A binder to this site on the Arm DNA-binding domain-containing protein from Bacteroidales faces mixed chemistry. Aromatic and aliphatic side chains lie among charged groups and exposed backbone, so a partner has to cover nonpolar surface without stranding polar atoms away from water. The binder here is a nanobody. All structures and binding outcomes below are computed predictions, not measurements.

Target sequence: MEKINLYVAVEQMKRITISRGTFSIKFRKWNRQTRDGGDMVILTAARLRKKATDESIENSSYKLFLTDTTTGRPLNCWECLVMEFNGKRITI

Starting nanobody: EVQLVESGGGVVQPGGSLRLSCAASGFTISTYVLYWYRQAAGIERELIASILLGGSTFYVDSVKGRFTISRDNSENTMYLQMNSLRAEDTGLYYCAALNMRLLRQGNPGRSSYWGQGTLVTVSS

Numbering runs sequentially along each chain, not by an antibody scheme. Initially, CDR2 meets the target's Arg28, Trp30, Tyr62, Trp78 and Leu81, while CDR3 reaches its Leu6, Tyr7, Glu79 and Ile92, and CDR1 touches its Cys80. Each candidate is built on and compared with the parent, meaning the best design so far.

If F58T is made, the nanobody is predicted to bind far worse. Phe58 in CDR2 rests against the target's Arg28, Gly37 and Leu81, and with threonine the complex cannot be modelled reliably. A short, polar side chain probably leaves too much of that patch uncovered. Phe58 stays.

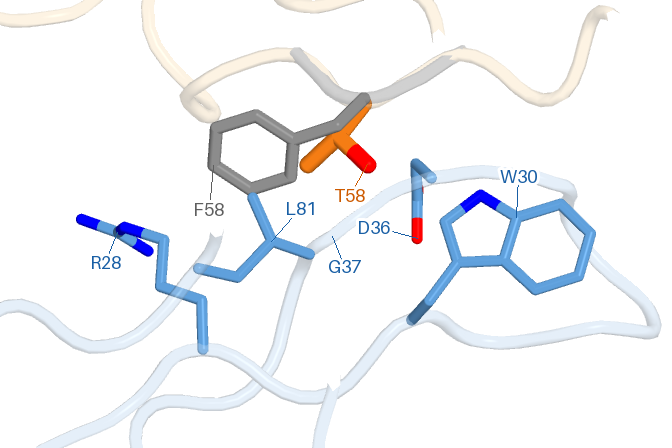
F58T laid onto the parent's pose near target Arg28, Gly37 and Leu81, with the old side chain gray, the new one orange and target residues blue. Dashes in these pictures mark polar contacts in a single prediction; the description keeps to bonds found in a majority of the models.

Y59W with R104L: a predicted impairment of binding, and neither is kept. Tyr59 in CDR2 only grazes target Gly37, whereas Arg104 in CDR3 forms a salt bridge with target Glu79 and hydrogen bonds to the backbone of Ser61 and Lys63. Leucine can supply neither interaction, a plausible cost, but the candidate has no dependable pose and the two effects cannot be separated.

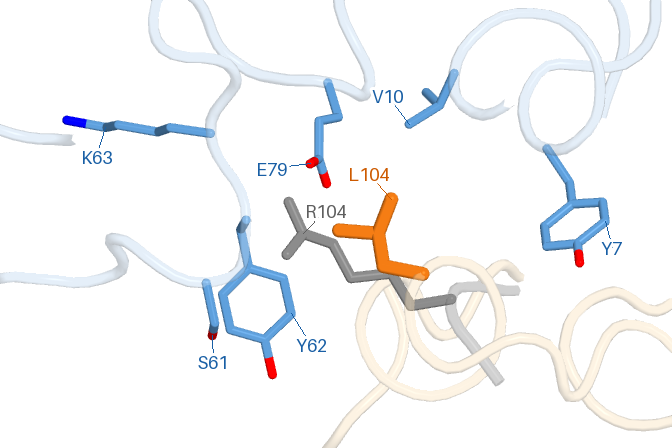
R104L beside target Ser61, Tyr62, Lys63 and Glu79.

The predicted effect of L103I on binding is unfavorable. Leu103 in CDR3 lies against the target's helical Leu6 and Tyr7, and with isoleucine the nanobody's placement becomes uncertain. Both side chains are nonpolar and equal in size, which suggests that the position of the branch matters. The parent is unchanged.

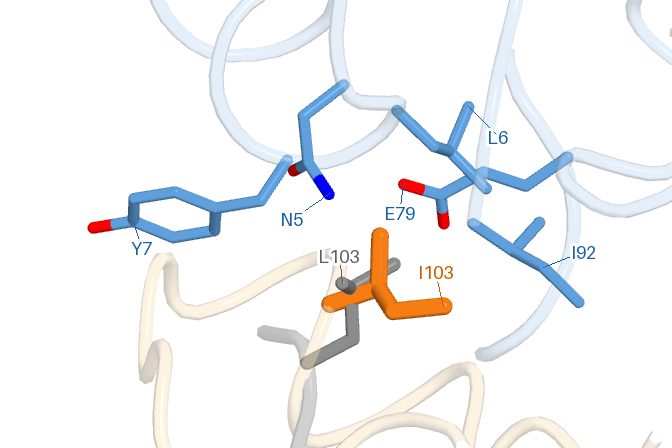
L103I laid onto the parent's pose near target Leu6 and Tyr7.

L52A is worth a look, because it is expected to impair binding severely. Leu52 in CDR2 touches target Trp78, while the alanine candidate settles into no convincing arrangement. A lone methyl group is probably too short to reach the indole ring, and leucine is retained.

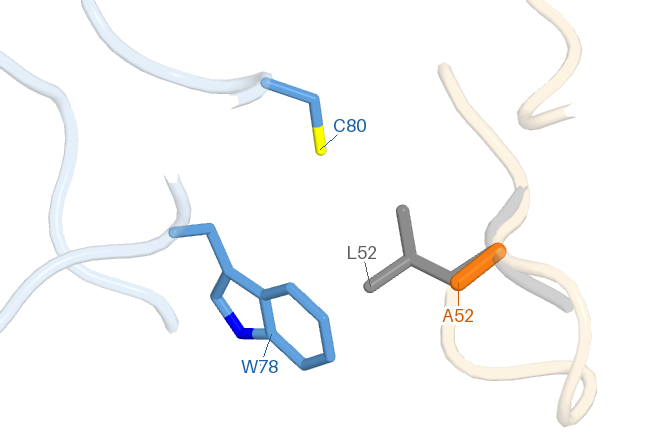
L52A laid onto the parent's pose near target Trp78 and Cys80.

The S56I variant is predicted to bind more strongly. Ser56 in CDR2 touches target Trp30, and isoleucine keeps that contact while extending to Trp78. Elsewhere, the binder's Leu52 gains contact with target Cys80, and its Arg104 with target Tyr62. A larger hydrocarbon side chain plausibly shields the tryptophans from water better than serine does. This candidate becomes the parent.

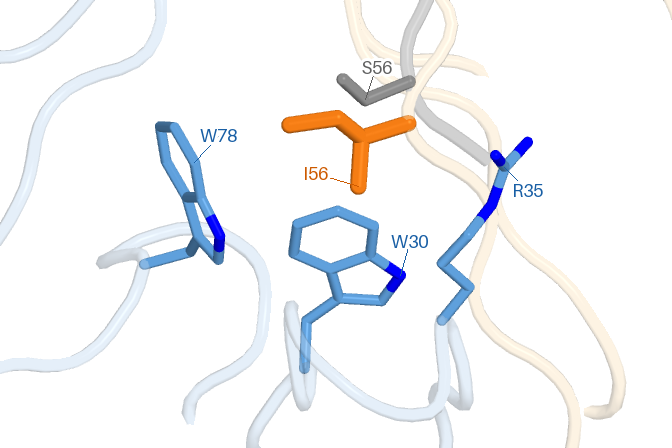
S56I beside target Trp30, Arg35 and Trp78.

If L103R is made, predicted binding weakens. Arginine still touches target Tyr7 but gives up leucine's contact with Leu6. Nearby in CDR3, Met100 parts from target Cys80 and Arg104 from target Tyr62. A long, charged side chain seems a poor match for this nonpolar stretch of helix, and Leu103 stays.

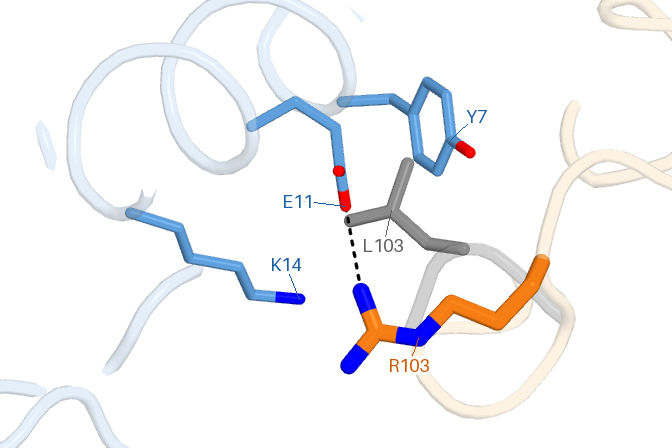
L103R near target Tyr7, Glu11 and Lys14, with the parent laid onto the new pose.

L52M at this site: a predicted impairment. Methionine meets the same target residues as leucine, namely Trp78, Cys80 and Leu81, but the binder's Phe58 loses target Trp30 and its Met100 loses Cys80. The longer, more flexible chain may seat its neighbours less well. It is not carried forward.

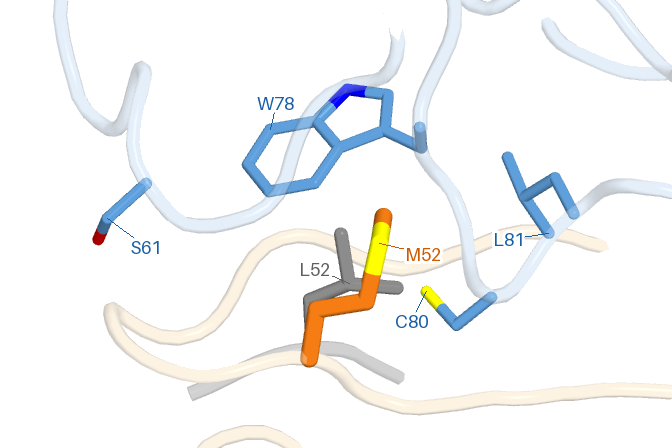
L52M among target Trp78, Cys80 and Leu81.

The computed effect of L53S with F58W is strongly unfavorable. In CDR2, Leu53 touches target Ser60 in this parent, whereas serine finds no lasting partner. Trp58 keeps target Arg28 and Gly37 but loses Trp30, Trp78 and Leu81. The hydrogen bond from Tyr35 in CDR1 to the target's Cys80 backbone also goes, as do the contacts of binder Met100 with Cys80 and Arg104 with target Tyr62. A new salt bridge from framework Glu44 to target Lys3 does not compensate. Tryptophan may be too bulky, though the serine could share the blame. Both are dropped.

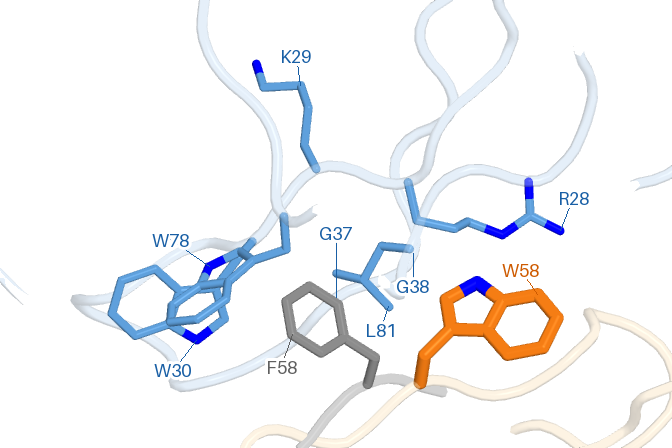
F58W near target Arg28, Trp30, Gly37, Trp78 and Leu81.

L52F deserves attention, because it sharply weakens modelled binding. Like leucine, the ring touches target Trp78, Cys80 and Leu81. However, the binder's Tyr35 and Met100 both lose their hold on Cys80, and its Arg104 leaves target Tyr62. Extra bulk probably wedges the surfaces apart. With alanine and methionine also falling short, the position appears to need leucine's size and shape, and the parent keeps it.

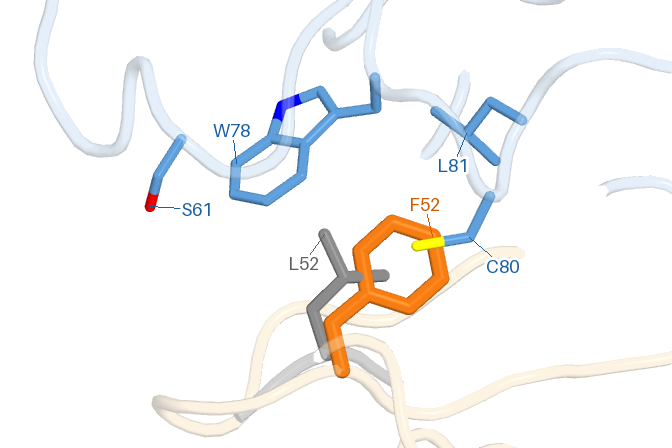
L52F among target Trp78, Cys80 and Leu81.

The F58Y variant is expected to bind less strongly. Tyrosine adds a hydrogen bond to target Arg28 and a contact with Gly38, but abandons Trp30 and Trp78. Framework Glu44 gains packing against target Arg89, while the binder's Met100 and Arg104 again lose target Cys80 and Tyr62, respectively. Accommodating the hydroxyl may shift the ring at a cost greater than the new bond repays. The parent stands.

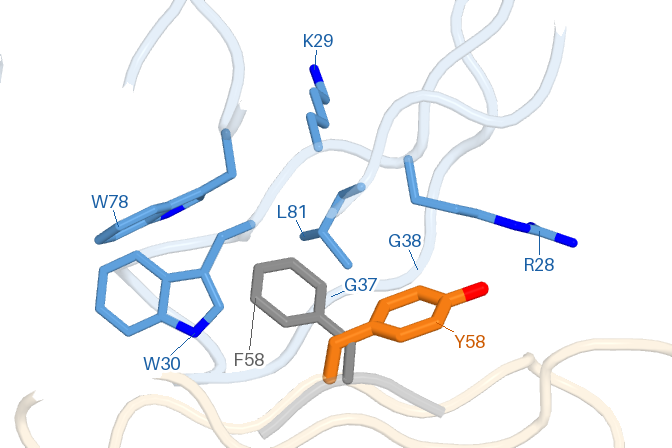
F58Y near target Arg28, Trp30, Gly38 and Trp78.

If F58M and R104L are made together, the nanobody is expected to bind worse. Met58 keeps target Arg28, Gly37 and Leu81 and adds Gly38, but misses both tryptophans. Leu104 still touches target Tyr62, without arginine's salt bridge to Glu79 or hydrogen bond to the Lys63 backbone. Either set of losses could be responsible, and neither substitution is adopted.

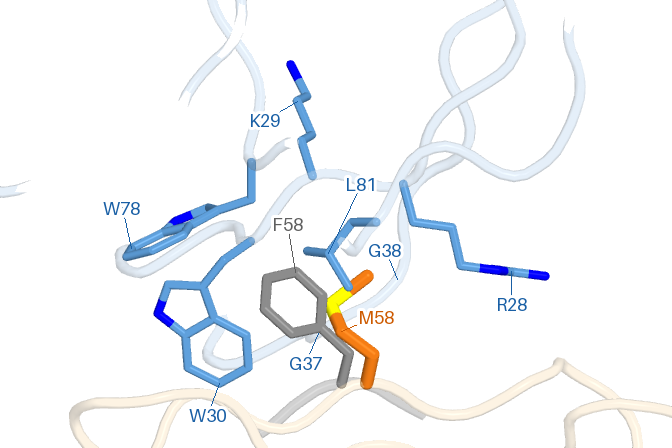
F58M near target Arg28, Trp30, Gly37, Gly38 and Leu81.

M100N on this target: a large predicted impairment. Met100 in CDR3 spans the target's loop residues Tyr62, Glu79 and Cys80. Asparagine keeps Tyr62 and forms a hydrogen bond to Glu79, but no longer reaches Cys80, and binder Arg104 slips off Tyr62. Burying an amide means stripping away its water, so the new bond probably cannot replace methionine's nonpolar packing. Met100 remains.

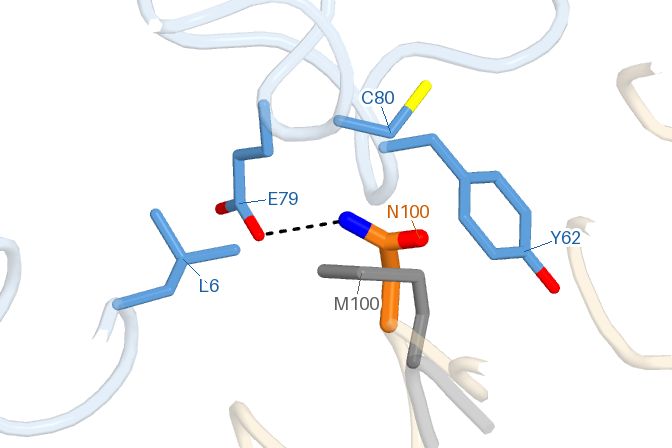
M100N among target Tyr62, Glu79 and Cys80.

The predicted effect of T57I with P108L is favorable. Thr57 in CDR2 only brushes target Trp30 and Gly37, whereas Ile57 forms a hydrogen bond to Trp30 through its own backbone. In CDR3, Leu108 keeps proline's contact with target Tyr7 and adds Asn5. Framework Glu44 gains packing against target Arg89, though binder Leu52 loses target Cys80. Better backbone placement, wider coverage beside the helix, or both could explain the gain. The pair goes into the new parent.

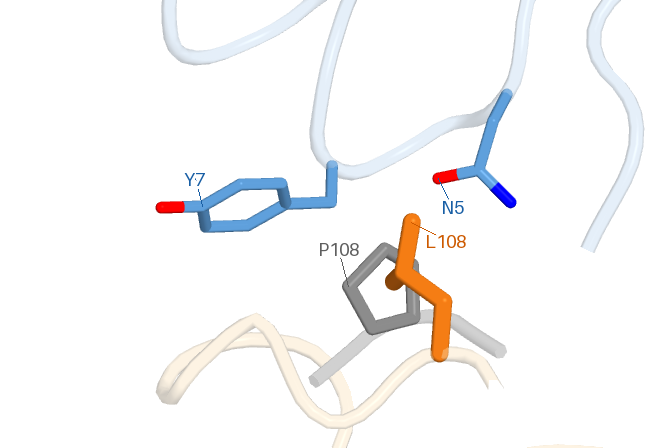
P108L beside target Asn5 and Tyr7.

L103F is worth a look, because it greatly reduces predicted binding. Phenylalanine retains leucine's contacts with target Leu6 and Tyr7 and adds Glu79, but binder Leu108 loses target Asn5. The contacts alone do not explain so large a drop. Taken with isoleucine and arginine, the result suggests a close fit to leucine's shape, and Leu103 is kept.

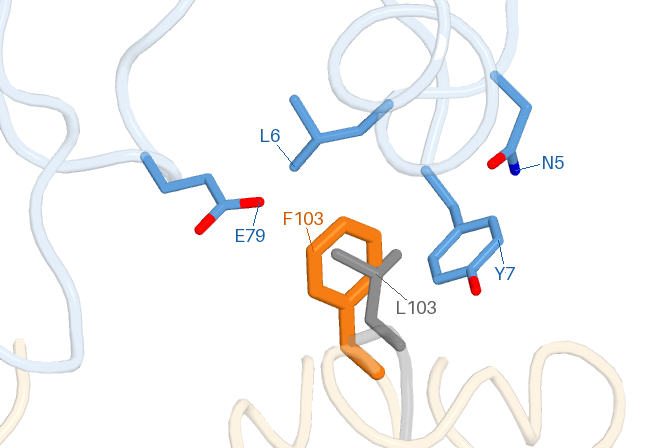
L103F near target Asn5, Leu6, Tyr7 and Glu79.

The F58L variant is predicted to bind more strongly. In this parent, Phe58 touches target Arg28, Trp30, Gly37 and Leu81, while leucine touches Trp30 and Gly38. The hydrogen bonds from binder Ile57 to target Trp30 and from binder Arg104 to target Lys63 also disappear, so the contacts do not account for the improvement. Perhaps a compact, nonpolar side chain sits more easily against the glycine backbone while covering more than threonine can. This candidate becomes the parent.

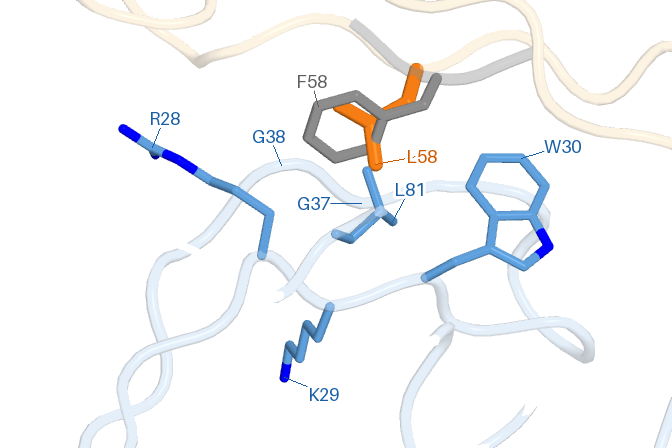
F58L near target Arg28, Trp30, Gly37, Gly38 and Leu81.

If S111K is made, the nanobody is predicted to bind far worse. Ser111 in CDR3 lies just within reach of target Ile92, whereas lysine leans on Tyr7. The binder's Leu98 gains target Cys80 and its Leu103 gains Glu79, but its Leu108 loses Asn5. The long, charged side chain may disturb the loop beside the helix, although these shifts leave the size of the penalty unexplained. Serine stays.

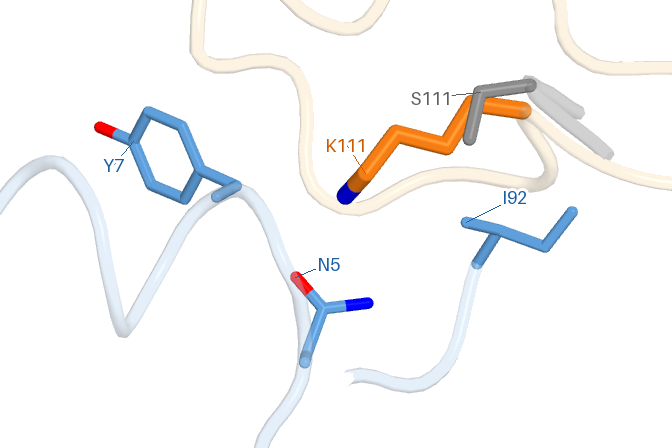
S111K near target Asn5, Tyr7 and Ile92.

The best design in the series carries S56I, T57I, F58L and P108L. It is predicted to bind far better than the starting nanobody, and its interface is modelled with confidence.

Final nanobody: EVQLVESGGGVVQPGGSLRLSCAASGFTISTYVLYWYRQAAGIERELIASILLGGIILYVDSVKGRFTISRDNSENTMYLQMNSLRAEDTGLYYCAALNMRLLRQGNLGRSSYWGQGTLVTVSS

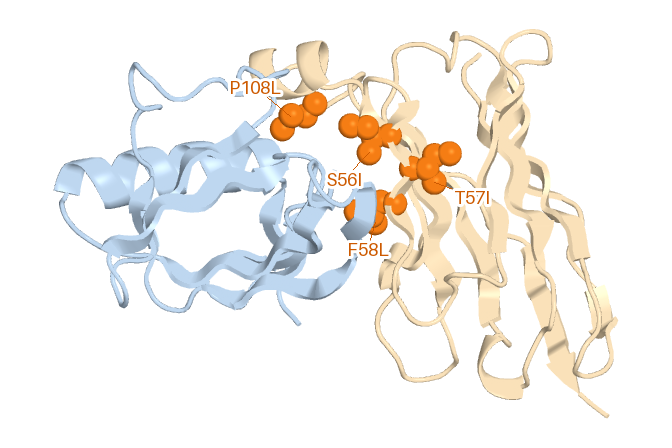
The whole final complex, with the target pale blue, the nanobody pale orange and the side chains that differ from the start as orange spheres.

For this target, the predictions favor medium-sized nonpolar side chains fitted closely to its aromatic residues. In CDR2, that means Leu52 against target Trp78 and Leu81, Ile56 across Trp30 and Trp78, and Leu58 against Trp30 and Gly38. In CDR3, it means Met100 over target Tyr62, Glu79 and Cys80, and Leu103 on Leu6 and Tyr7. The binder's Ile57 and Leu108 are supported only as a pair.

Polar contacts complete the modelled interface. Binder Tyr35 bonds to the target's Cys80 backbone and joins Leu98, Ser112 and Trp114 around target Ile92, while framework Glu44 and Lys64 pair with target Arg89 and Asp36. None of these binder positions is varied here. Binder Arg104, bonded to the target's Ser61 backbone, is sensible to keep, although its replacement is never tested alone.

The predictions argue against shrinking the binder's position 52 to alanine or 58 to threonine, placing phenylalanine at 52 or 103, and adding positive charge at 103 or 111. They also discourage trading nonpolar packing for a hydrogen bond at 58 or 100. Even methionine at 52 and isoleucine at 103 lower predicted binding, so shape appears to matter here as well as hydrophobicity.